# Exploring side-chain replacements in a minibinder for a Colletotrichum membrane protein

The target is an integral membrane protein from Colletotrichum: MSLNLASPFSPFPSFVLGTGLTFIGLLGFARPLAMYDSFGITRPPAGVEPDPFSYAKSARDLATGALFILLETYQEGSGNEDAVTALFAVTACVGVADWWTVRRRGGKEPMGLLHLGSGVALGAFAIWRFFY

The starting minibinder is: RRRRRRRYDDLGGPNGPLTEEEFRELPREQFRLSVEIMVELYETGPDNFVIDFHFFLFFVLALV

Backbone model:
Amino acid sequence: MSLNLASPFSPFPSFVLGTGLTFIGLLGFARPLAMYDSFGITRPPAGVEPDPFSYAKSARDLATGALFILLETYQEGSGNEDAVTALFAVTACVGVADWWTVRRRGGKEPMGLLHLGSGVALGAFAIWRFFY
Amino acid sequence: RRRRRRRYDDLGGPNGPLTEEEFRELPREQFRLSVEIMVELYETGPDNFVIDFHFFLFFVLALV
Repeated sequence: MSLNLASPFSPFPSFVLGTGLTFIGLLGFARPLAMYDSFGITRPPAGVEPDPFSYAKSARDLATGALFILLETYQEGSGNEDAVTALFAVTACVGVADWWTVRRRGGKEPMGLLHLGSGVALGAFAIWRFFY
Repeated sequence: RRRRRRRYDDLGGPNGPLTEEEFRELPREQFRLSVEIMVELYETGPDNFVIDFHFFLFFVLALV
């Protein structure tokens, strides 16, 4: 069956973002030093444990990912659609904030720009959903 | 039970809106596919997973 995937209310972007963030969050607990690299900031010196706030960032990724998955799985009326739109908007803000963090802390610019690009794309998508 | 019109009605193809069963099954199929893709990205290169995820997300948003 051919589906019209051009709708901004397709659940696929939500599931991609949700499962991706869930994986990222889980990886941040399992491999916290590797997550410094993928976020774009310098690792702590050898022998120094990860900053405890790296786990708070991983928890943020897990919570956000789980919310996308749950809201799309248990859709009830238009309430979940509005909630998903809001979640895209909030996640867009997180992407911009992550870029700012990388830039401010002297991190790796390509990774910072990747966060910013995602934030802009998600923000545009949220605007499209809101006005559609 | 009071229902608002679901925007998933727009997801129906040229053959009309989704049936109730298709409507329930679509999220399950897309969730399963998204998990399979994330596993594939991780297996391809776990050190590159976050980068590959961002590029895949861009690809998905561009198609919508």

All structures and changes in binding described here are computer predictions, not laboratory measurements.

## Y8K

Should Y8K be avoided? Yes, predicted binding drops sharply. Tyr8, in the binder's first helix, has no steady contact with the target, yet with lysine there the binder can no longer be placed reliably. The contacts don't explain this, though another positive charge after a run of arginines may be unfavorable. The starting design remains the incumbent, the best design so far.

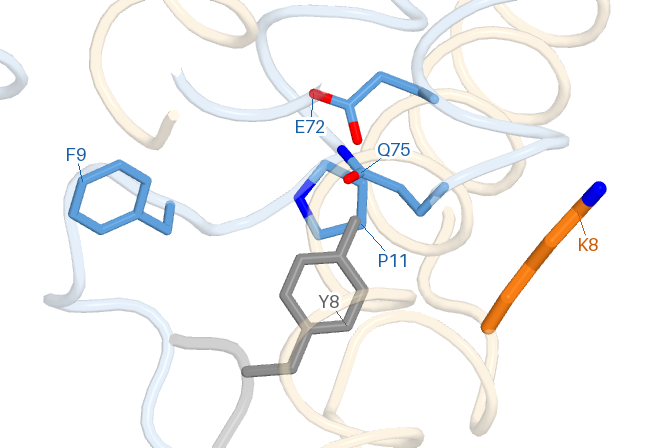
Y8K laid onto the earlier pose, with the old side chain gray, the new one orange and target Phe9, Pro11, Glu72 and Gln75 blue. In every panel, a dashed line is a polar contact in that particular model; only those that persist from model to model count as bonds in the text.

## M38E

Does M38E make this a weaker binder? Yes, it is predicted to be far weaker. Met38, in the second helix, rests against target Thr19, Gly20 and Phe23, while the glutamate mutant finds no convincing binding position. Burying a charge against this largely nonpolar patch is probably costly.

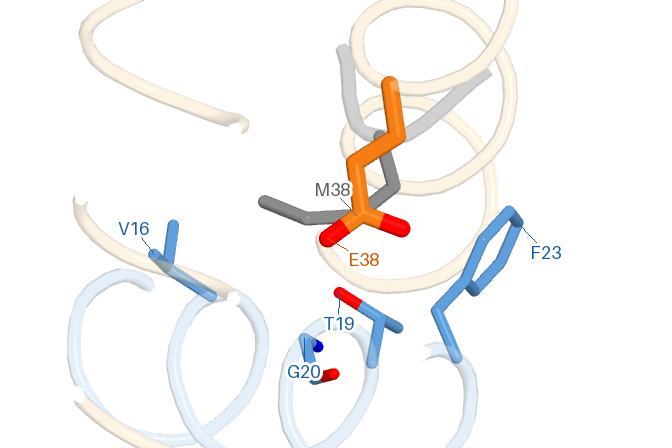
M38E laid onto the earlier pose, beside target Val16, Thr19, Gly20 and Phe23.

## P27K

Is binding better after P27K, or not? Better, according to the prediction. Pro27, in the second helix, touches target Phe15. Lysine keeps that contact, adds target Pro11 and hydrogen-bonds to the backbone of target Glu72, Thr73 and Gln75. Its hydrocarbon stem seems to suit the nonpolar rings, while its amino tip donates bonds that proline cannot.

Elsewhere, binder Arg7 gains a backbone hydrogen bond to target Ser7 and a salt bridge with target Asp82, and binder Tyr8 settles against target Phe9. This mutant becomes the incumbent.

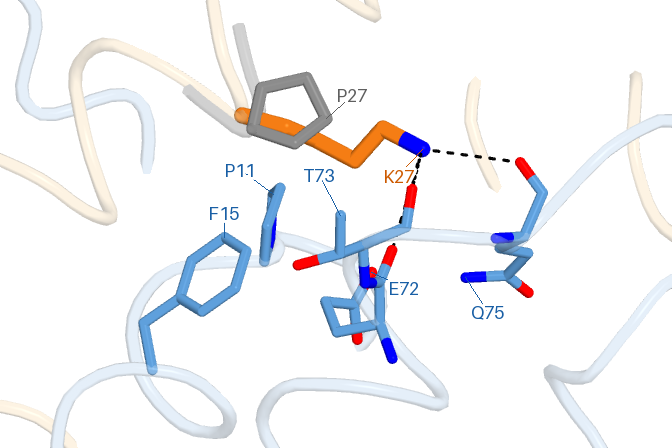
P27K with target Pro11, Phe15, Glu72, Thr73 and Gln75.

## F49W

Would swapping the incumbent for the F49W mutant improve our hit? No, it is modelled as a lateral change. Phe49, in the third helix, lies against target Phe23, Ile24 and Leu27, and tryptophan meets the same residues. The larger ring apparently adds little on this greasy patch, so Phe49 stays.

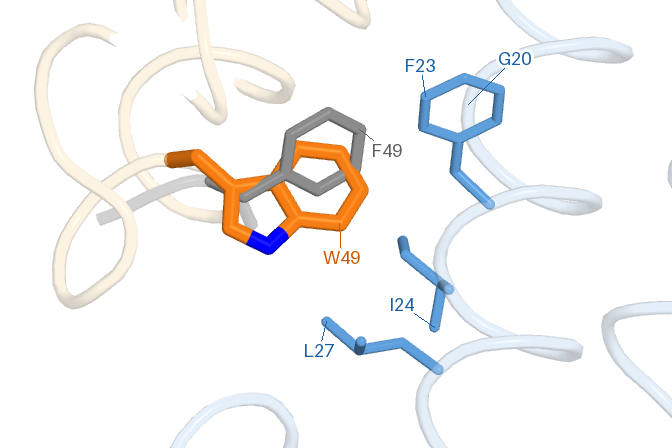
F49W with target Gly20, Phe23, Ile24 and Leu27.

## M38Y

Could M38Y tighten the binder's hold on the target? No, it is expected to weaken binding greatly. Methionine's fit against target Thr19, Gly20 and Phe23 gives way to a complex with no dependable arrangement. Tyrosine's hydroxyl may lack room or a hydrogen-bonding partner here. Met38 is kept.

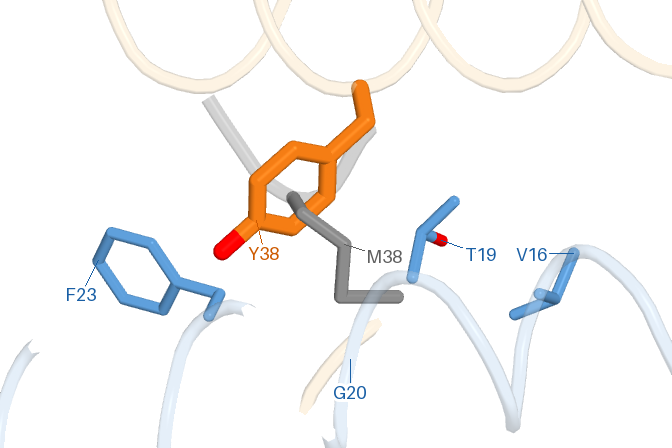
M38Y with target Val16, Thr19, Gly20 and Phe23.

## F31R

Should F31R be avoided? Yes, computed binding falls steeply. Phe31, in the second helix, bridges target Phe15, Thr19 and Ile69, whereas the arginine mutant cannot be docked with confidence. A charged, flexible side chain is probably a poor substitute for a ring in this mostly hydrophobic spot, and the incumbent stands.

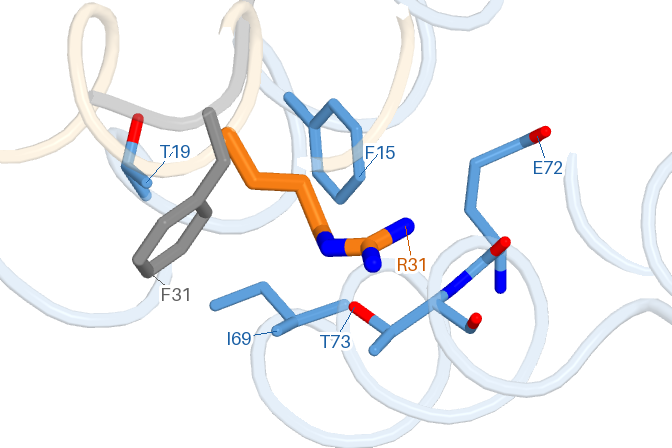
F31R laid onto the earlier pose, near target Phe15, Thr19 and Ile69.

## Y8L

Does Y8L weaken the binder? No, predicted binding is essentially unchanged. In the incumbent, Tyr8 leans on target Phe9 and hydrogen-bonds to target Gln75, while leucine makes no lasting contact. Binder Arg7 also loses its links to target Ser7 and Asp82, as binder Asp10 gains packing against target Tyr132. The tyrosine's contacts thus look dispensable, but with nothing gained, Tyr8 stays.

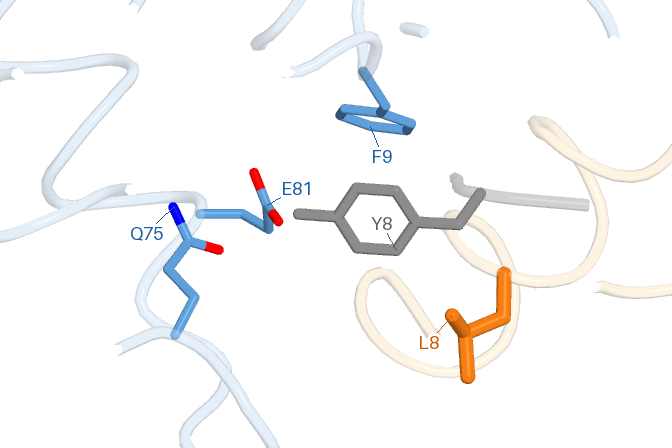
Y8L with target Phe9, Gln75 and Glu81.

## R4N

Is binding better after R4N, or not? Not better; the prediction is about level. Arg4, in the first helix, only grazes target Glu76, Gly77, Ser78 and Glu81, and the shorter asparagine has no steady partner. Despite the acidic neighbors, this charge seems to contribute little. The replacement is not kept.

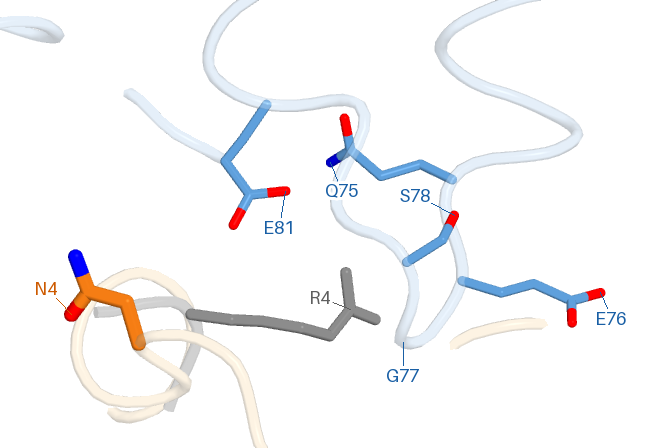
R4N with target Glu76, Gly77, Ser78 and Glu81.

## M38F

Would trading the incumbent for the M38F mutant be an improvement? No, it is a sideways step in predicted binding. Phenylalanine keeps methionine's contacts with target Thr19, Gly20 and Phe23 and adds target Val16. Binder Phe53 exchanges target Val16 for Leu21, and binder Val60 picks up that valine.

Met38 stays, but the comparison is useful. Since an aromatic ring fits, tyrosine's trouble probably comes from its hydroxyl.

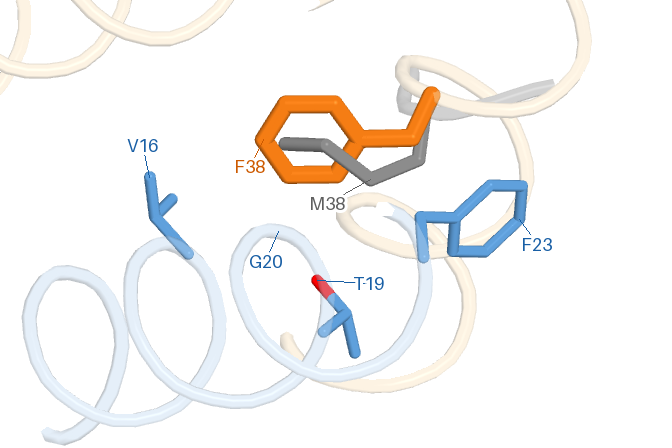
M38F with target Val16, Thr19, Gly20 and Phe23.

## I51F

Could I51F strengthen the binder's grip? No, binding is expected to stay level. Ile51, in the third helix, touches target Met111, and phenylalanine touches target Leu114 instead. One hydrophobic contact appears to be worth about as much as the other, so Ile51 remains.

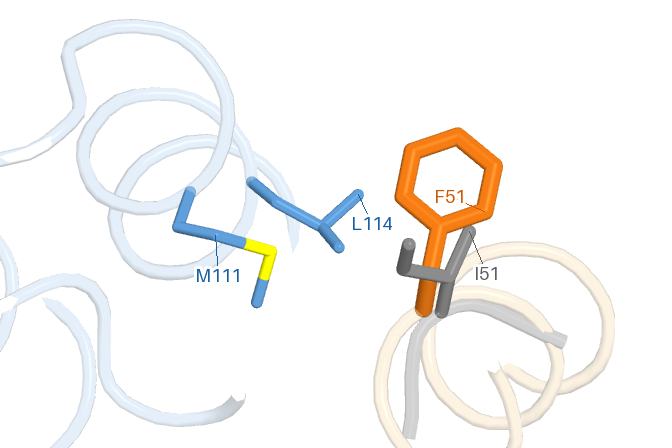
I51F with target Met111 and Leu114.

## D10I

Should D10I be avoided? Yes, modelled binding drops. Asp10, in the first helix, sits against target Ala6 and hydrogen-bonds to target Tyr132, and isoleucine holds neither. Binder Arg7 also loses its bond to target Ser7 and its salt bridges with target Glu81 and Asp82. The aspartate may help position this polar end of the interface, and it is retained.

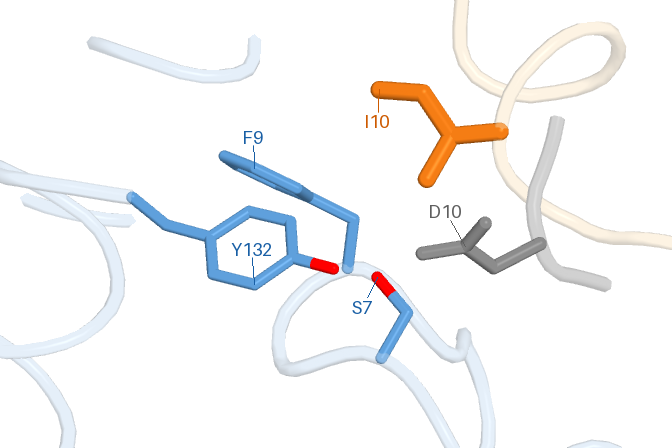
D10I with the old binder laid onto the new pose, near target Ser7, Phe9 and Tyr132.

## F49N

Does F49N make this a weaker binder? Yes, much weaker in the prediction. Asparagine gives up the ring's packing against target Phe23, Ile24 and Leu27, and the binder shifts on the target. Binder Arg7 and Leu11 lose hold of target Ser7, and other hydrogen bonds rearrange. Since tryptophan is tolerated, position 49 seems to need a large hydrophobic surface. Phe49 stays.

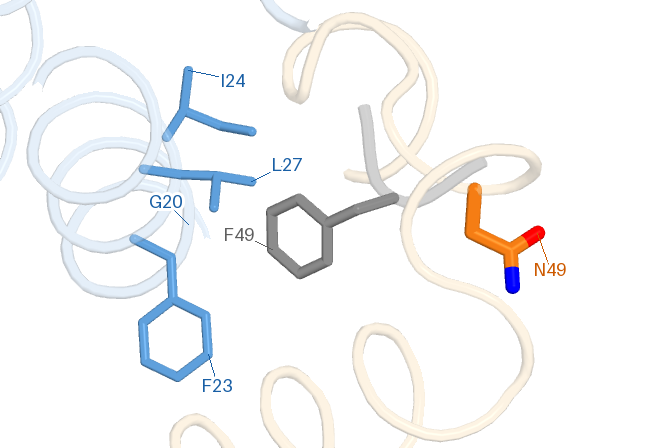
F49N with target Gly20, Phe23, Ile24 and Leu27.

## K27L

Is binding better after K27L, or not? It is computed to be far worse. Lys27 lies on target Pro11 and Phe15 and bonds to the backbone of target Glu72, Thr73 and Gln75, while the leucine mutant has no trustworthy placement. Losing the amino tip probably matters, but it cannot be the whole explanation, because the starting design docks with proline here. Lys27 is kept.

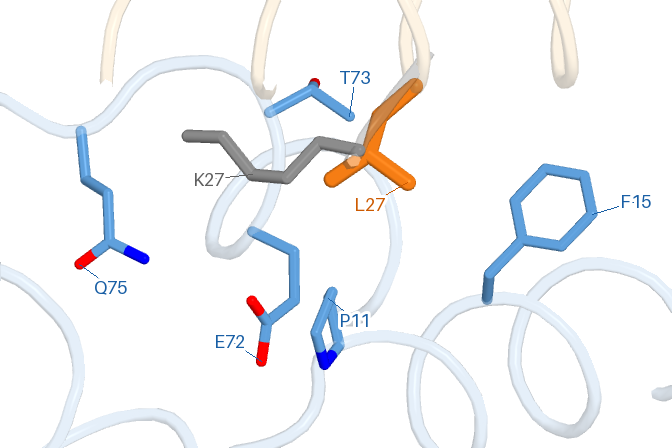
K27L with target Pro11, Phe15, Glu72, Thr73 and Gln75.

## D10V

Would swapping the incumbent for the D10V mutant improve our hit? No, it is a predicted setback. Aspartate's contacts with target Ala6 and Tyr132 give way to a faint brush with target Ser7. Binder Arg7 trades target Ser7 and Asp82 for Glu72 and Gln75, and binder Tyr8 leaves target Phe9.

Like isoleucine, valine has no side-chain hydrogen bonds and branches close to the backbone, which can strain a helix. Either feature could explain the loss, and Asp10 stays.

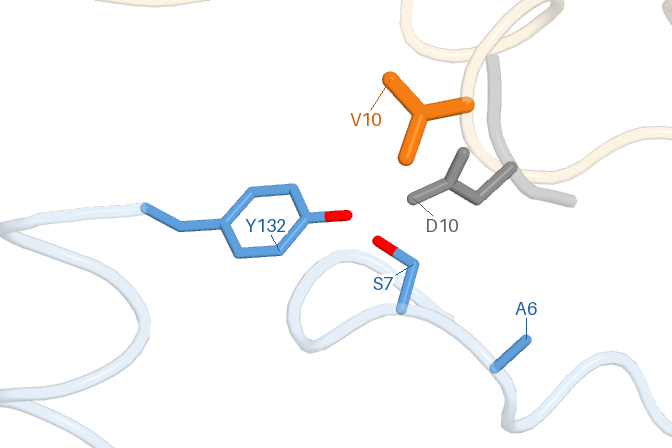
D10V with target Ala6, Ser7 and Tyr132.

## S34W

Could S34W boost the binder's affinity? No, it is expected to reduce it severely. Ser34, in the second helix, fits against target Phe15 and Val16, and with tryptophan no reliable complex emerges. The binder and target helices probably pass too close for so bulky a side chain. The incumbent holds.

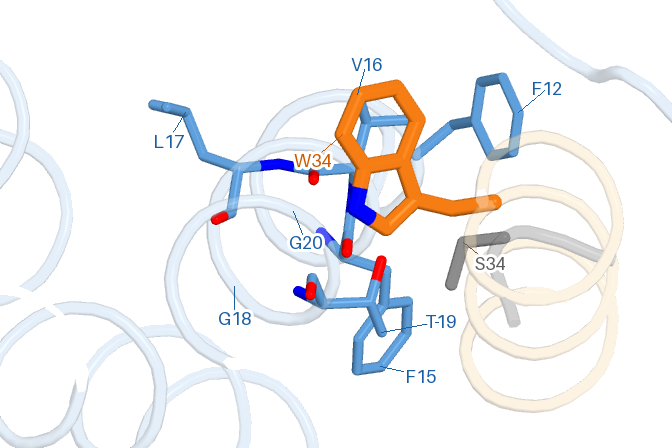
S34W laid onto the earlier pose, near target Phe12, Phe15, Val16 and Thr19.

## Q30H

Should Q30H be avoided? No, it boosts predicted binding. Gln30, in the second helix, touches target Phe12 and hydrogen-bonds to its backbone. Histidine still touches that residue, adds target Leu3, Asn4 and Pro11, and bonds to the backbone of target Asn4 instead.

Its ring offers both a flat packing face and polar nitrogens, which may suit the target's N-terminal loop. Binder Leu11 loses contact with target Ser7, and binder Phe23 with target Pro11, but the mutant becomes the incumbent.

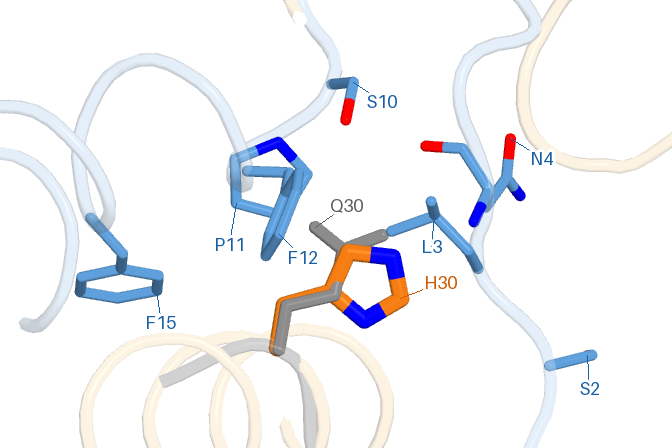
Q30H with target Leu3, Asn4, Pro11 and Phe12.

## The resulting design

The best design carries P27K and Q30H, has a confidently modelled interface and is predicted to bind far better than the start: RRRRRRRYDDLGGPNGPLTEEEFRELKREHFRLSVEIMVELYETGPDNFVIDFHFFLFFVLALV

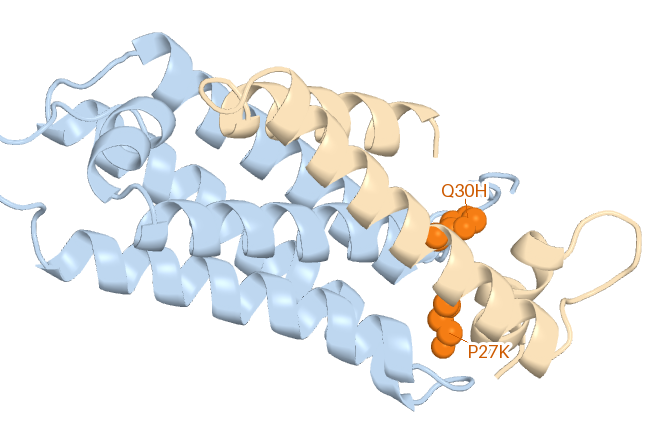
The whole final complex, with the target pale blue, the binder pale orange and the side chains from P27K and Q30H as orange spheres.

## What this target wants from a binder

The predictions favor a broad hydrophobic face on the binder's second and third helices. They prefer phenylalanine to arginine at position 31, a nonpolar methionine or phenylalanine at 38, and a large aromatic at 49, with a small residue such as serine at 34. Binder Phe53, Leu57, Phe58 and Leu61 extend this face, though no mutant tests them.

Beside that face, the predictions reward side chains that both pack and hydrogen-bond to the target's backbone: lysine at binder position 27 and histidine at 30. They also favor aspartate at 10, within reach of target Tyr132. Binder positions 4 and 51 look more forgiving, on the evidence of one replacement each, and position 8 accepts leucine once Lys27 is present.

The predictions disfavor charged or polar groups at binder positions 31, 38 and 49, bulk at 34, leucine at 27, isoleucine or valine at 10 and, at least in the starting design, lysine at 8.